A nanobody against the helical surface of bacteriohemerythrin

The target was bacteriohemerythrin from Clostridium, possibly a single domain of the protein, which belongs to a family of helical bundles that carry non-heme iron. The site lay across neighbouring helices and combined aromatic and aliphatic side chains with charged and polar ones.

Target sequence: MSLLIWNKMYMVGITEFDEQHKKLIVLINKLYDAMKEGDGKKVLKDILNELIEYAKYHFKSEEKYFVEFNYPEKAEHVEGHNYFRKSVSDLKNRSDEGKPVFTMELMTFLKQWLVIHSMDSDKKYGKFLNEKGVY

Starting nanobody sequence: QVQLVESGGGLVQPRGSLRLSCAASGFTPSIYAMSWYRQAPGKEREMVSTINLFTGKRNYSDSVKGRFTISRDNAKNTVYLHMNSLKPEDTAVYYCNARLEDSSPWGQGTQVTVSS

Residues are numbered sequentially along each chain, not by an antibody scheme. All structures and outcomes described here came from computation rather than measurement.

In the starting model, the binder's Phe54, in CDR2, lay against target Tyr83, Phe109, Gln112, Trp113 and Ile116 and made a backbone hydrogen bond to His117. Binder Thr28 and Ile31, in CDR1, made backbone hydrogen bonds to target Tyr83, and binder Arg58 formed a salt bridge with target Glu79. Each step introduced one or more mutations into the parent, the best design up to that point, and was judged against it.

The first step was p.Glu101Lys in CDR3, where the glutamate had rested on target Thr108 and hydrogen-bonded to it. By prediction, the mutation was likely a wash, and it was not kept. Lysine lost the hydrogen bond but still lay against Thr108, suggesting that neither that bond nor the sign of the charge mattered much.

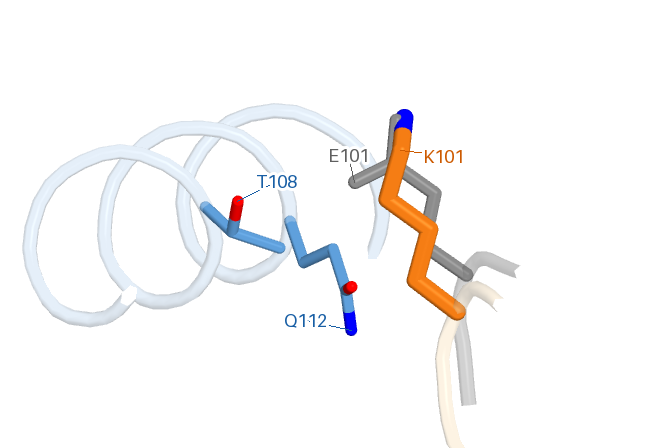
The p.Glu101Lys mutation beside target Thr108 and Gln112, with the old side chain gray, the new one orange and target residues blue. In every panel, a dashed line is a polar contact in that particular model; only those that persist from model to model count as bonds in the text.

In CDR1, p.Ser30Ile replaced a serine that only grazed target Gln112. With this mutation, the binder was expected to bind about as tightly, and the parent stayed. Isoleucine reached target Phe109, while binder Phe27 exchanged target Glu105 for Arg94 and binder Thr28 lost its bond to target Tyr83. The gains and losses may have cancelled.

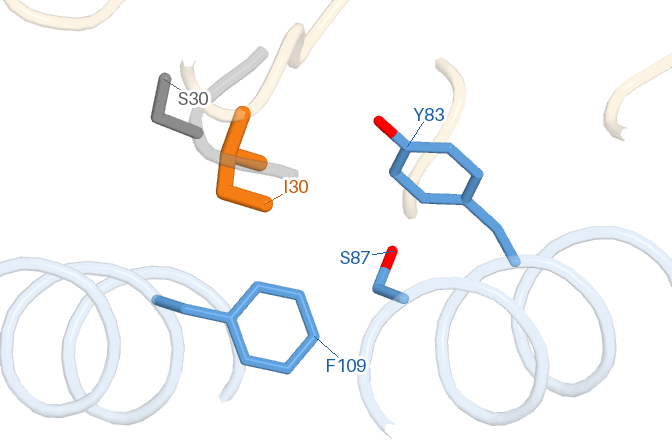
The p.Ser30Ile mutation with target Tyr83, Ser87 and Phe109.

The combination p.Tyr32Arg/p.Ile51Leu/p.Phe54Tyr spanned CDR1 and CDR2. Binder Tyr32 had leaned on target Ile116, Ile51 had brushed target Glu79, and Phe54 had occupied the aromatic patch. The predicted association seemed to deteriorate sharply, and the variant was dropped. It could not be placed reliably on the target, so no contacts explained the result. Burying a new hydroxyl at position 54 could have been costly, but no mutation was isolated.

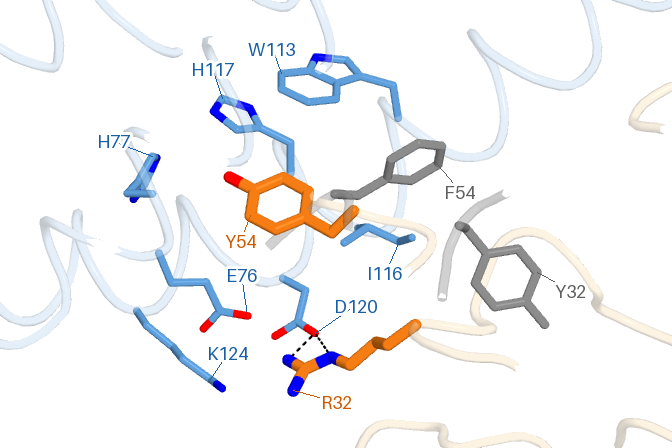
The p.Phe54Tyr and p.Tyr32Arg mutations with target residues including Trp113, Ile116, His117 and Asp120.

Next, p.Phe27Glu/p.Lys57Leu/p.Leu100Lys altered each CDR. Binder Phe27 had covered target Leu91 and Glu105, Lys57 had sat near the like charge of target Lys124, and Leu100 had skimmed target Gln112. The set weakened predicted binding and was discarded. Leu57 made no lasting contact and Lys100 remained marginal, while Glu27 left Leu91 and scarcely reached Glu105. Trading a ring for a carboxylate near an acidic residue may have outweighed new bonds from binder Ser30 to target Gln112 and from binder Arg72 to target Glu79, although the other mutations could also have contributed.

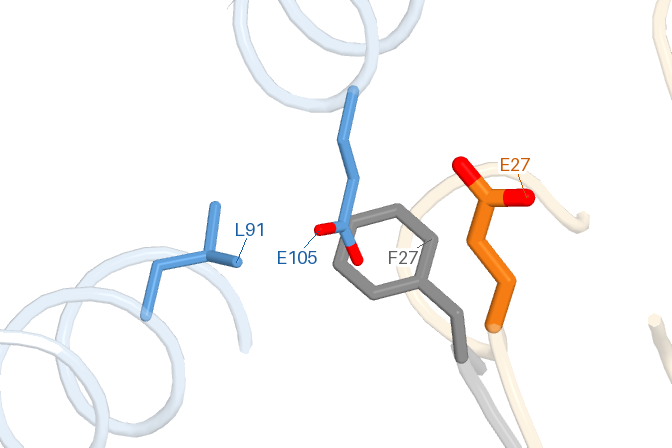
The p.Phe27Glu mutation with target Leu91 and Glu105.

The single mutation p.Ile51Tyr changed the CDR2 isoleucine that lay just within reach of target Glu79. Modelled in complex with the target, the variant was seemingly a stronger binder, and it became the parent. Tyrosine formed a hydrogen bond to Glu79. The benefit could have come from that bond or from the way a larger, aromatic side chain filled the space and supported the loop.

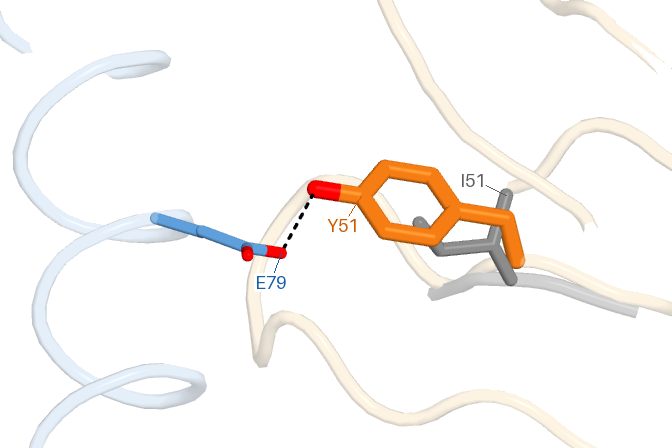
The p.Ile51Tyr mutation with target Glu79.

On this background, p.Ser30Leu again replaced the CDR1 serine that glanced off target Gln112. Predicted binding went up, and the mutation was carried forward. Leucine settled against target Glu105, Thr108 and Phe109. It branches farther from the backbone than isoleucine, which may explain why it could lie along this helix without the losses elsewhere in CDR1 that accompanied its isomer.

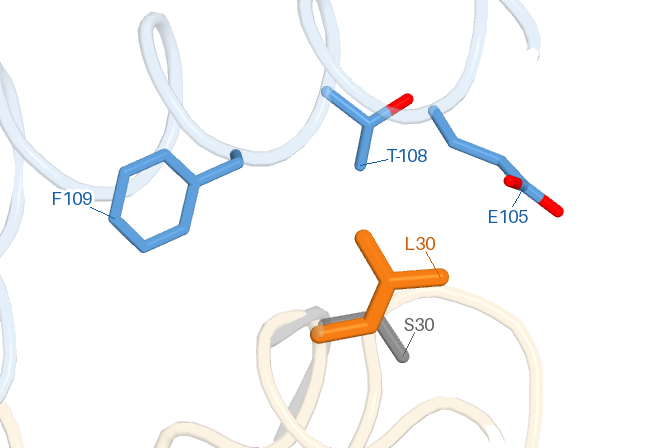
The p.Ser30Leu mutation with target Glu105, Thr108 and Phe109.

The adjacent p.Pro29Ser removed a proline that had rested on target Ser87 and Leu91. The calculation indicated that it likely made little difference, and the parent was retained. Serine hydrogen-bonded to target Glu105, and binder Phe27 moved from target Leu91 to Phe102. The loop apparently had another arrangement of similar worth.

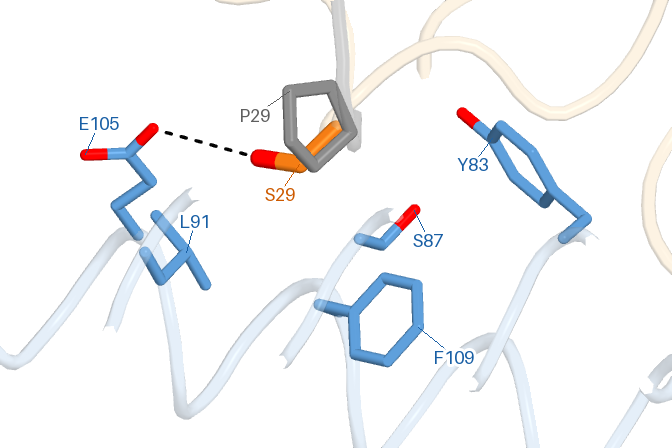
The p.Pro29Ser mutation with target Tyr83, Ser87, Leu91, Glu105 and Phe109.

The same mutation recurred within p.Phe27Tyr/p.Pro29Ser/p.Tyr32Ser, all in CDR1. In the parent, Phe27 had contacted target Leu91 and Glu105, Pro29 target Ser87 and Leu91, and Tyr32 target Ile116. With these mutations, the binder was expected to bind more tightly, and all three passed into the new parent. Tyr27 stayed against Glu105, whereas both serines made only faint contacts. Binder Tyr51 now packed against target Glu79, and binder Arg72 left target Tyr83. These contacts did not readily explain the gain. Since p.Pro29Ser alone had been neutral, at least one of its companions was presumably needed.

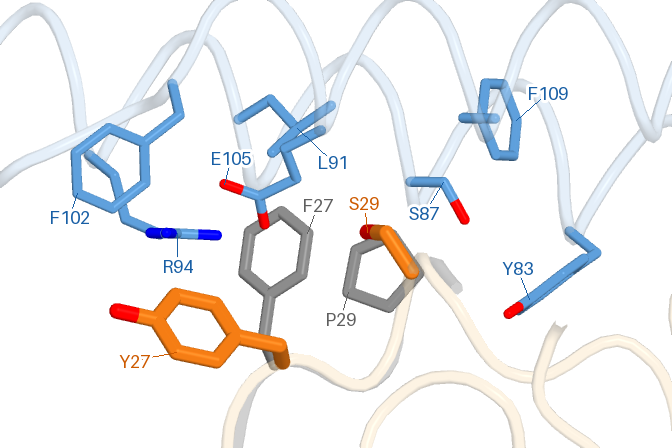
The p.Pro29Ser and p.Phe27Tyr mutations with target residues including Ser87, Leu91, Phe102 and Glu105.

In CDR2, p.Leu53Tyr enlarged a leucine that abutted target Tyr83. The modelled association seemed to deteriorate, and leucine was retained. The tyrosine still met Tyr83, and binder Glu101 gained contact with target Thr108, but binder Tyr51 no longer packed against target Glu79. The bulkier ring found no new partner and may have disturbed the seating of the loop.

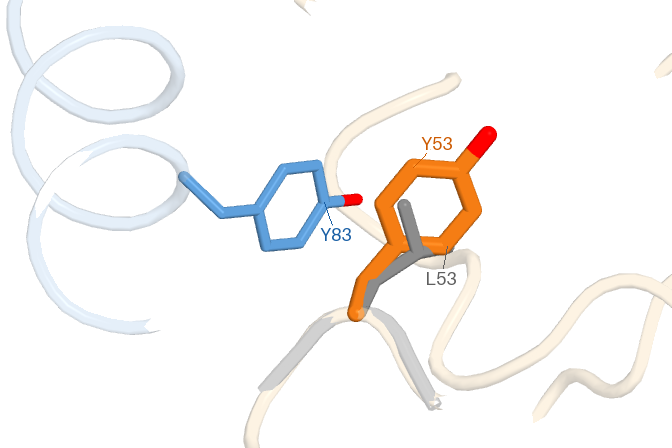
The p.Leu53Tyr mutation with target Tyr83.

The step p.Asn52Phe/p.Leu53Tyr/p.Phe54Leu changed consecutive CDR2 residues. Asn52 had lightly touched target Ile116, Leu53 had adjoined target Tyr83, and Phe54 had filled the aromatic patch. The set greatly weakened computed binding and was rejected. Phe52 found no steady partner, Tyr53 remained on Tyr83, and Leu54 kept the phenylalanine's contacts except target Phe109. Some CDR1 contacts were gained, but binder Leu30, Tyr51 and Asn74 all lost packing. The fall exceeded that with p.Leu53Tyr alone, implicating position 52, position 54 or both.

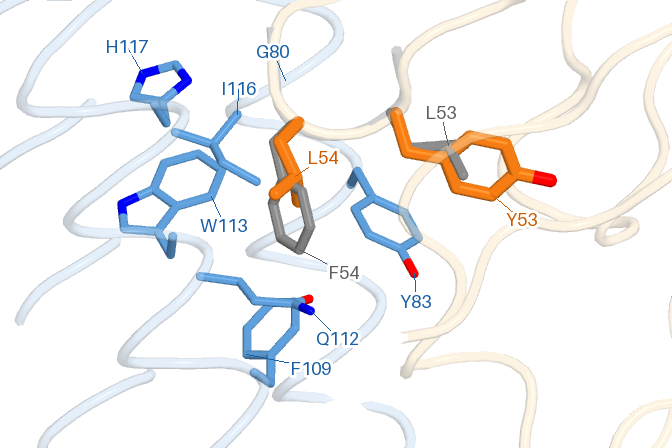
The p.Phe54Leu and p.Leu53Tyr mutations with target residues including Tyr83, Phe109, Trp113 and Ile116.

Then came p.Ser29Asn/p.Leu30Phe/p.Gly56Ala. Binder Ser29 had loosely bordered target Tyr83, Ser87, Leu91 and Phe109, Leu30 had lain on target Glu105 and Thr108, and Gly56, in CDR2, had skirted target Glu76, Glu79 and Gly80. As modelled, this variant was seemingly a far weaker binder, and it was set aside. Yet each new side chain found target partners: Asn29 met Leu91, Phe30 met Leu91, Glu105, Leu106 and Phe109, and Ala56 met Glu76 and Glu79. Meanwhile binder Thr28 lost its bond to Tyr83, and binder Tyr51 and Asn74 lost packing. The added bulk may have wedged established contacts apart.

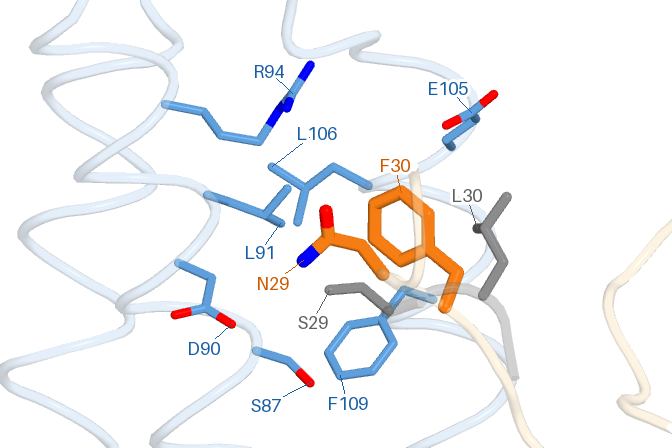
The p.Leu30Phe and p.Ser29Asn mutations with target residues including Leu91, Glu105, Leu106 and Phe109.

With p.Gly56Arg, only the glycine facing target Glu76, Glu79 and Gly80 was changed. Predicted binding went down steeply, and the parent stood. No dependable model of the complex emerged. Although the nearby glutamates might seem to suit arginine, there was possibly too little room against the helix, or the loop needed a backbone conformation that glycine adopts most easily.

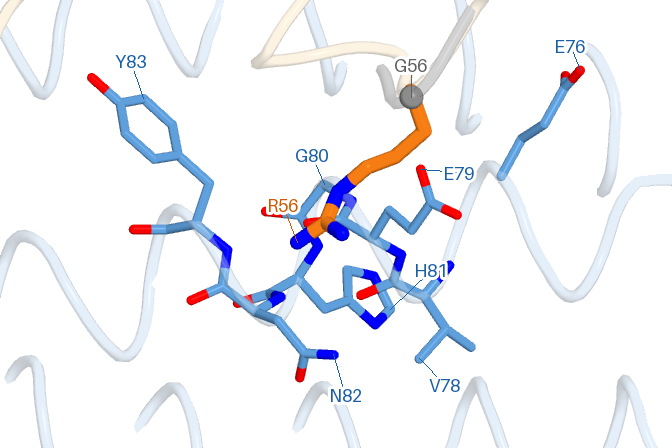
The p.Gly56Arg variant laid onto the parent's pose, with target residues including Glu76, Glu79, Gly80 and Tyr83.

The mutation p.Phe54Gln put an amide in place of the CDR2 ring held among target Tyr83, Phe109, Gln112, Trp113 and Ile116. By prediction it was likely a major setback, and it was not adopted. Glutamine preserved the backbone bond to target His117 but lost Phe109 and Gln112, and new contacts from binder Ser29, Thr55 and Arg72 did not compensate. A flexible, polar side chain was probably a poor match for this largely nonpolar surface.

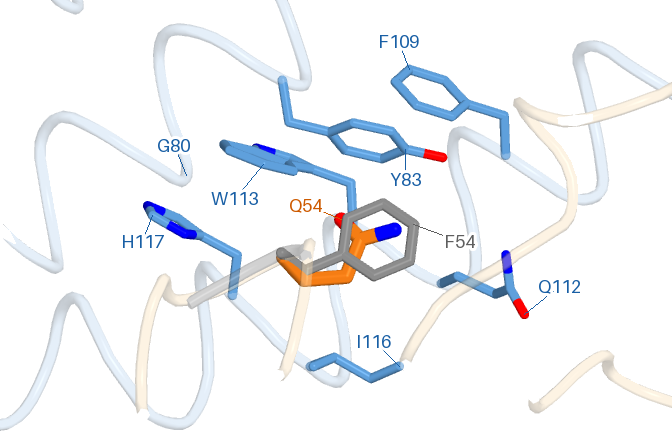
The p.Phe54Gln mutation with target residues including Tyr83, Phe109, Gln112, Trp113 and His117.

In p.Ile31Phe/p.Ser32Glu/p.Phe54Leu, the binder residues replaced were Ile31, backbone-bonded to target Tyr83, Ser32, at the fringe of target Gln112 and Ile116, and Phe54 in the aromatic patch. The binder was expected to bind much less tightly, so the parent remained. Phe31 kept the backbone bond, Glu32 hardly reached Gln112, and Leu54 again missed target Phe109. Binder Thr28, Leu30 and Tyr51 also lost contacts. The recurrence suggested that leucine underfilled the patch, although it was never tested alone.

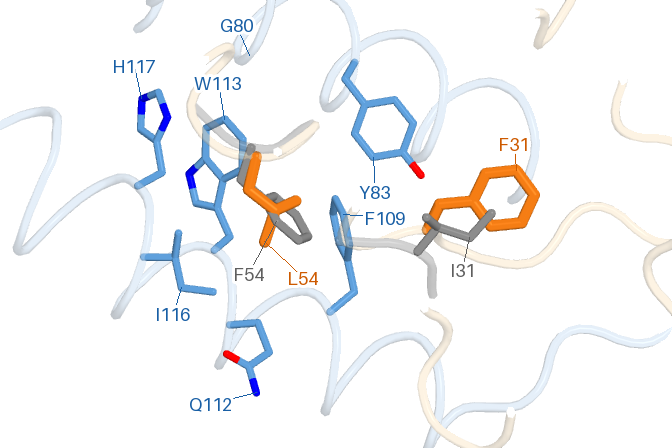
The p.Phe54Leu and p.Ile31Phe mutations with target residues including Tyr83, Phe109, Gln112 and Trp113.

The mutation p.Tyr51Phe removed the hydroxyl from the CDR2 tyrosine that both hydrogen-bonded to and pressed against target Glu79. The predicted association seemed to hold, and the parent was left as it was. Phenylalanine made only slight contact with Glu79. The hydrogen bond thus appeared dispensable, and the earlier gain at this position may have owed more to the ring.

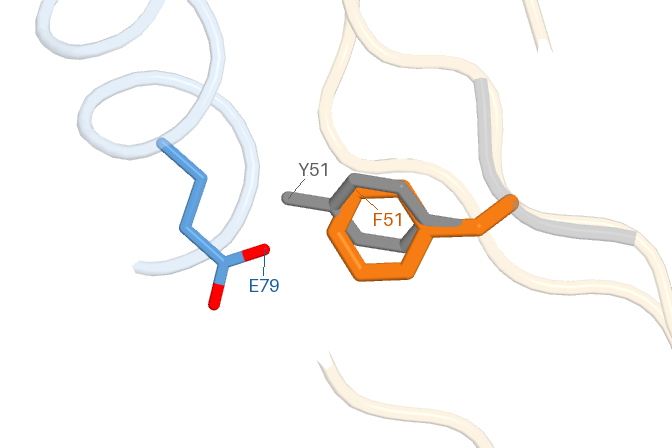
The p.Tyr51Phe mutation with target Glu79.

The best design overall carried p.Phe27Tyr/p.Pro29Ser/p.Ser30Leu/p.Tyr32Ser/p.Ile51Tyr. It was predicted to bind far better than the starting nanobody, and its interface was modelled with confidence.

Final nanobody sequence: QVQLVESGGGLVQPRGSLRLSCAASGYTSLISAMSWYRQAPGKEREMVSTYNLFTGKRNYSDSVKGRFTISRDNAKNTVYLHMNSLKPEDTAVYYCNARLEDSSPWGQGTQVTVSS

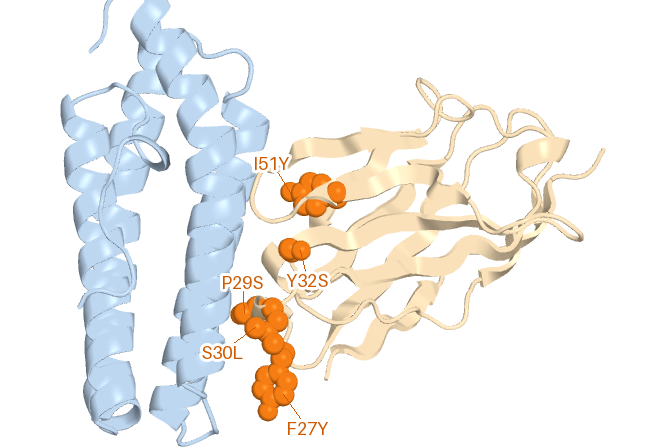
The whole final complex, with the target pale blue, the binder pale orange and side chains that differ from the start as orange spheres.

The predictions favored a binder centred on Phe54, its ring set among target Tyr83, Phe109, Gln112, Trp113 and Ile116 and its backbone bonded to His117. Binder Leu53 and the backbone at Thr28 and Ile31 further engaged Tyr83, while Thr55 covered Ile116. Near target Glu79, they favored an aromatic residue at binder position 51 alongside the Arg58 salt bridge. In CDR1, they favored leucine at 30 against target Glu105 and Thr108, with Tyr27, Ser29 and Ser32 taken as a set. Framework Asn74 and Asn77 reached target Lys86, though their importance was untested.

The predictions argued against glutamine at binder position 54, arginine at 56 and tyrosine at 53. Less certainly, because the evidence came from combinations, they argued against the other replacements tried for Phe54 and Gly56 and against an acidic residue at 27. On this surface, added contacts appeared to help only when the existing fit was largely preserved.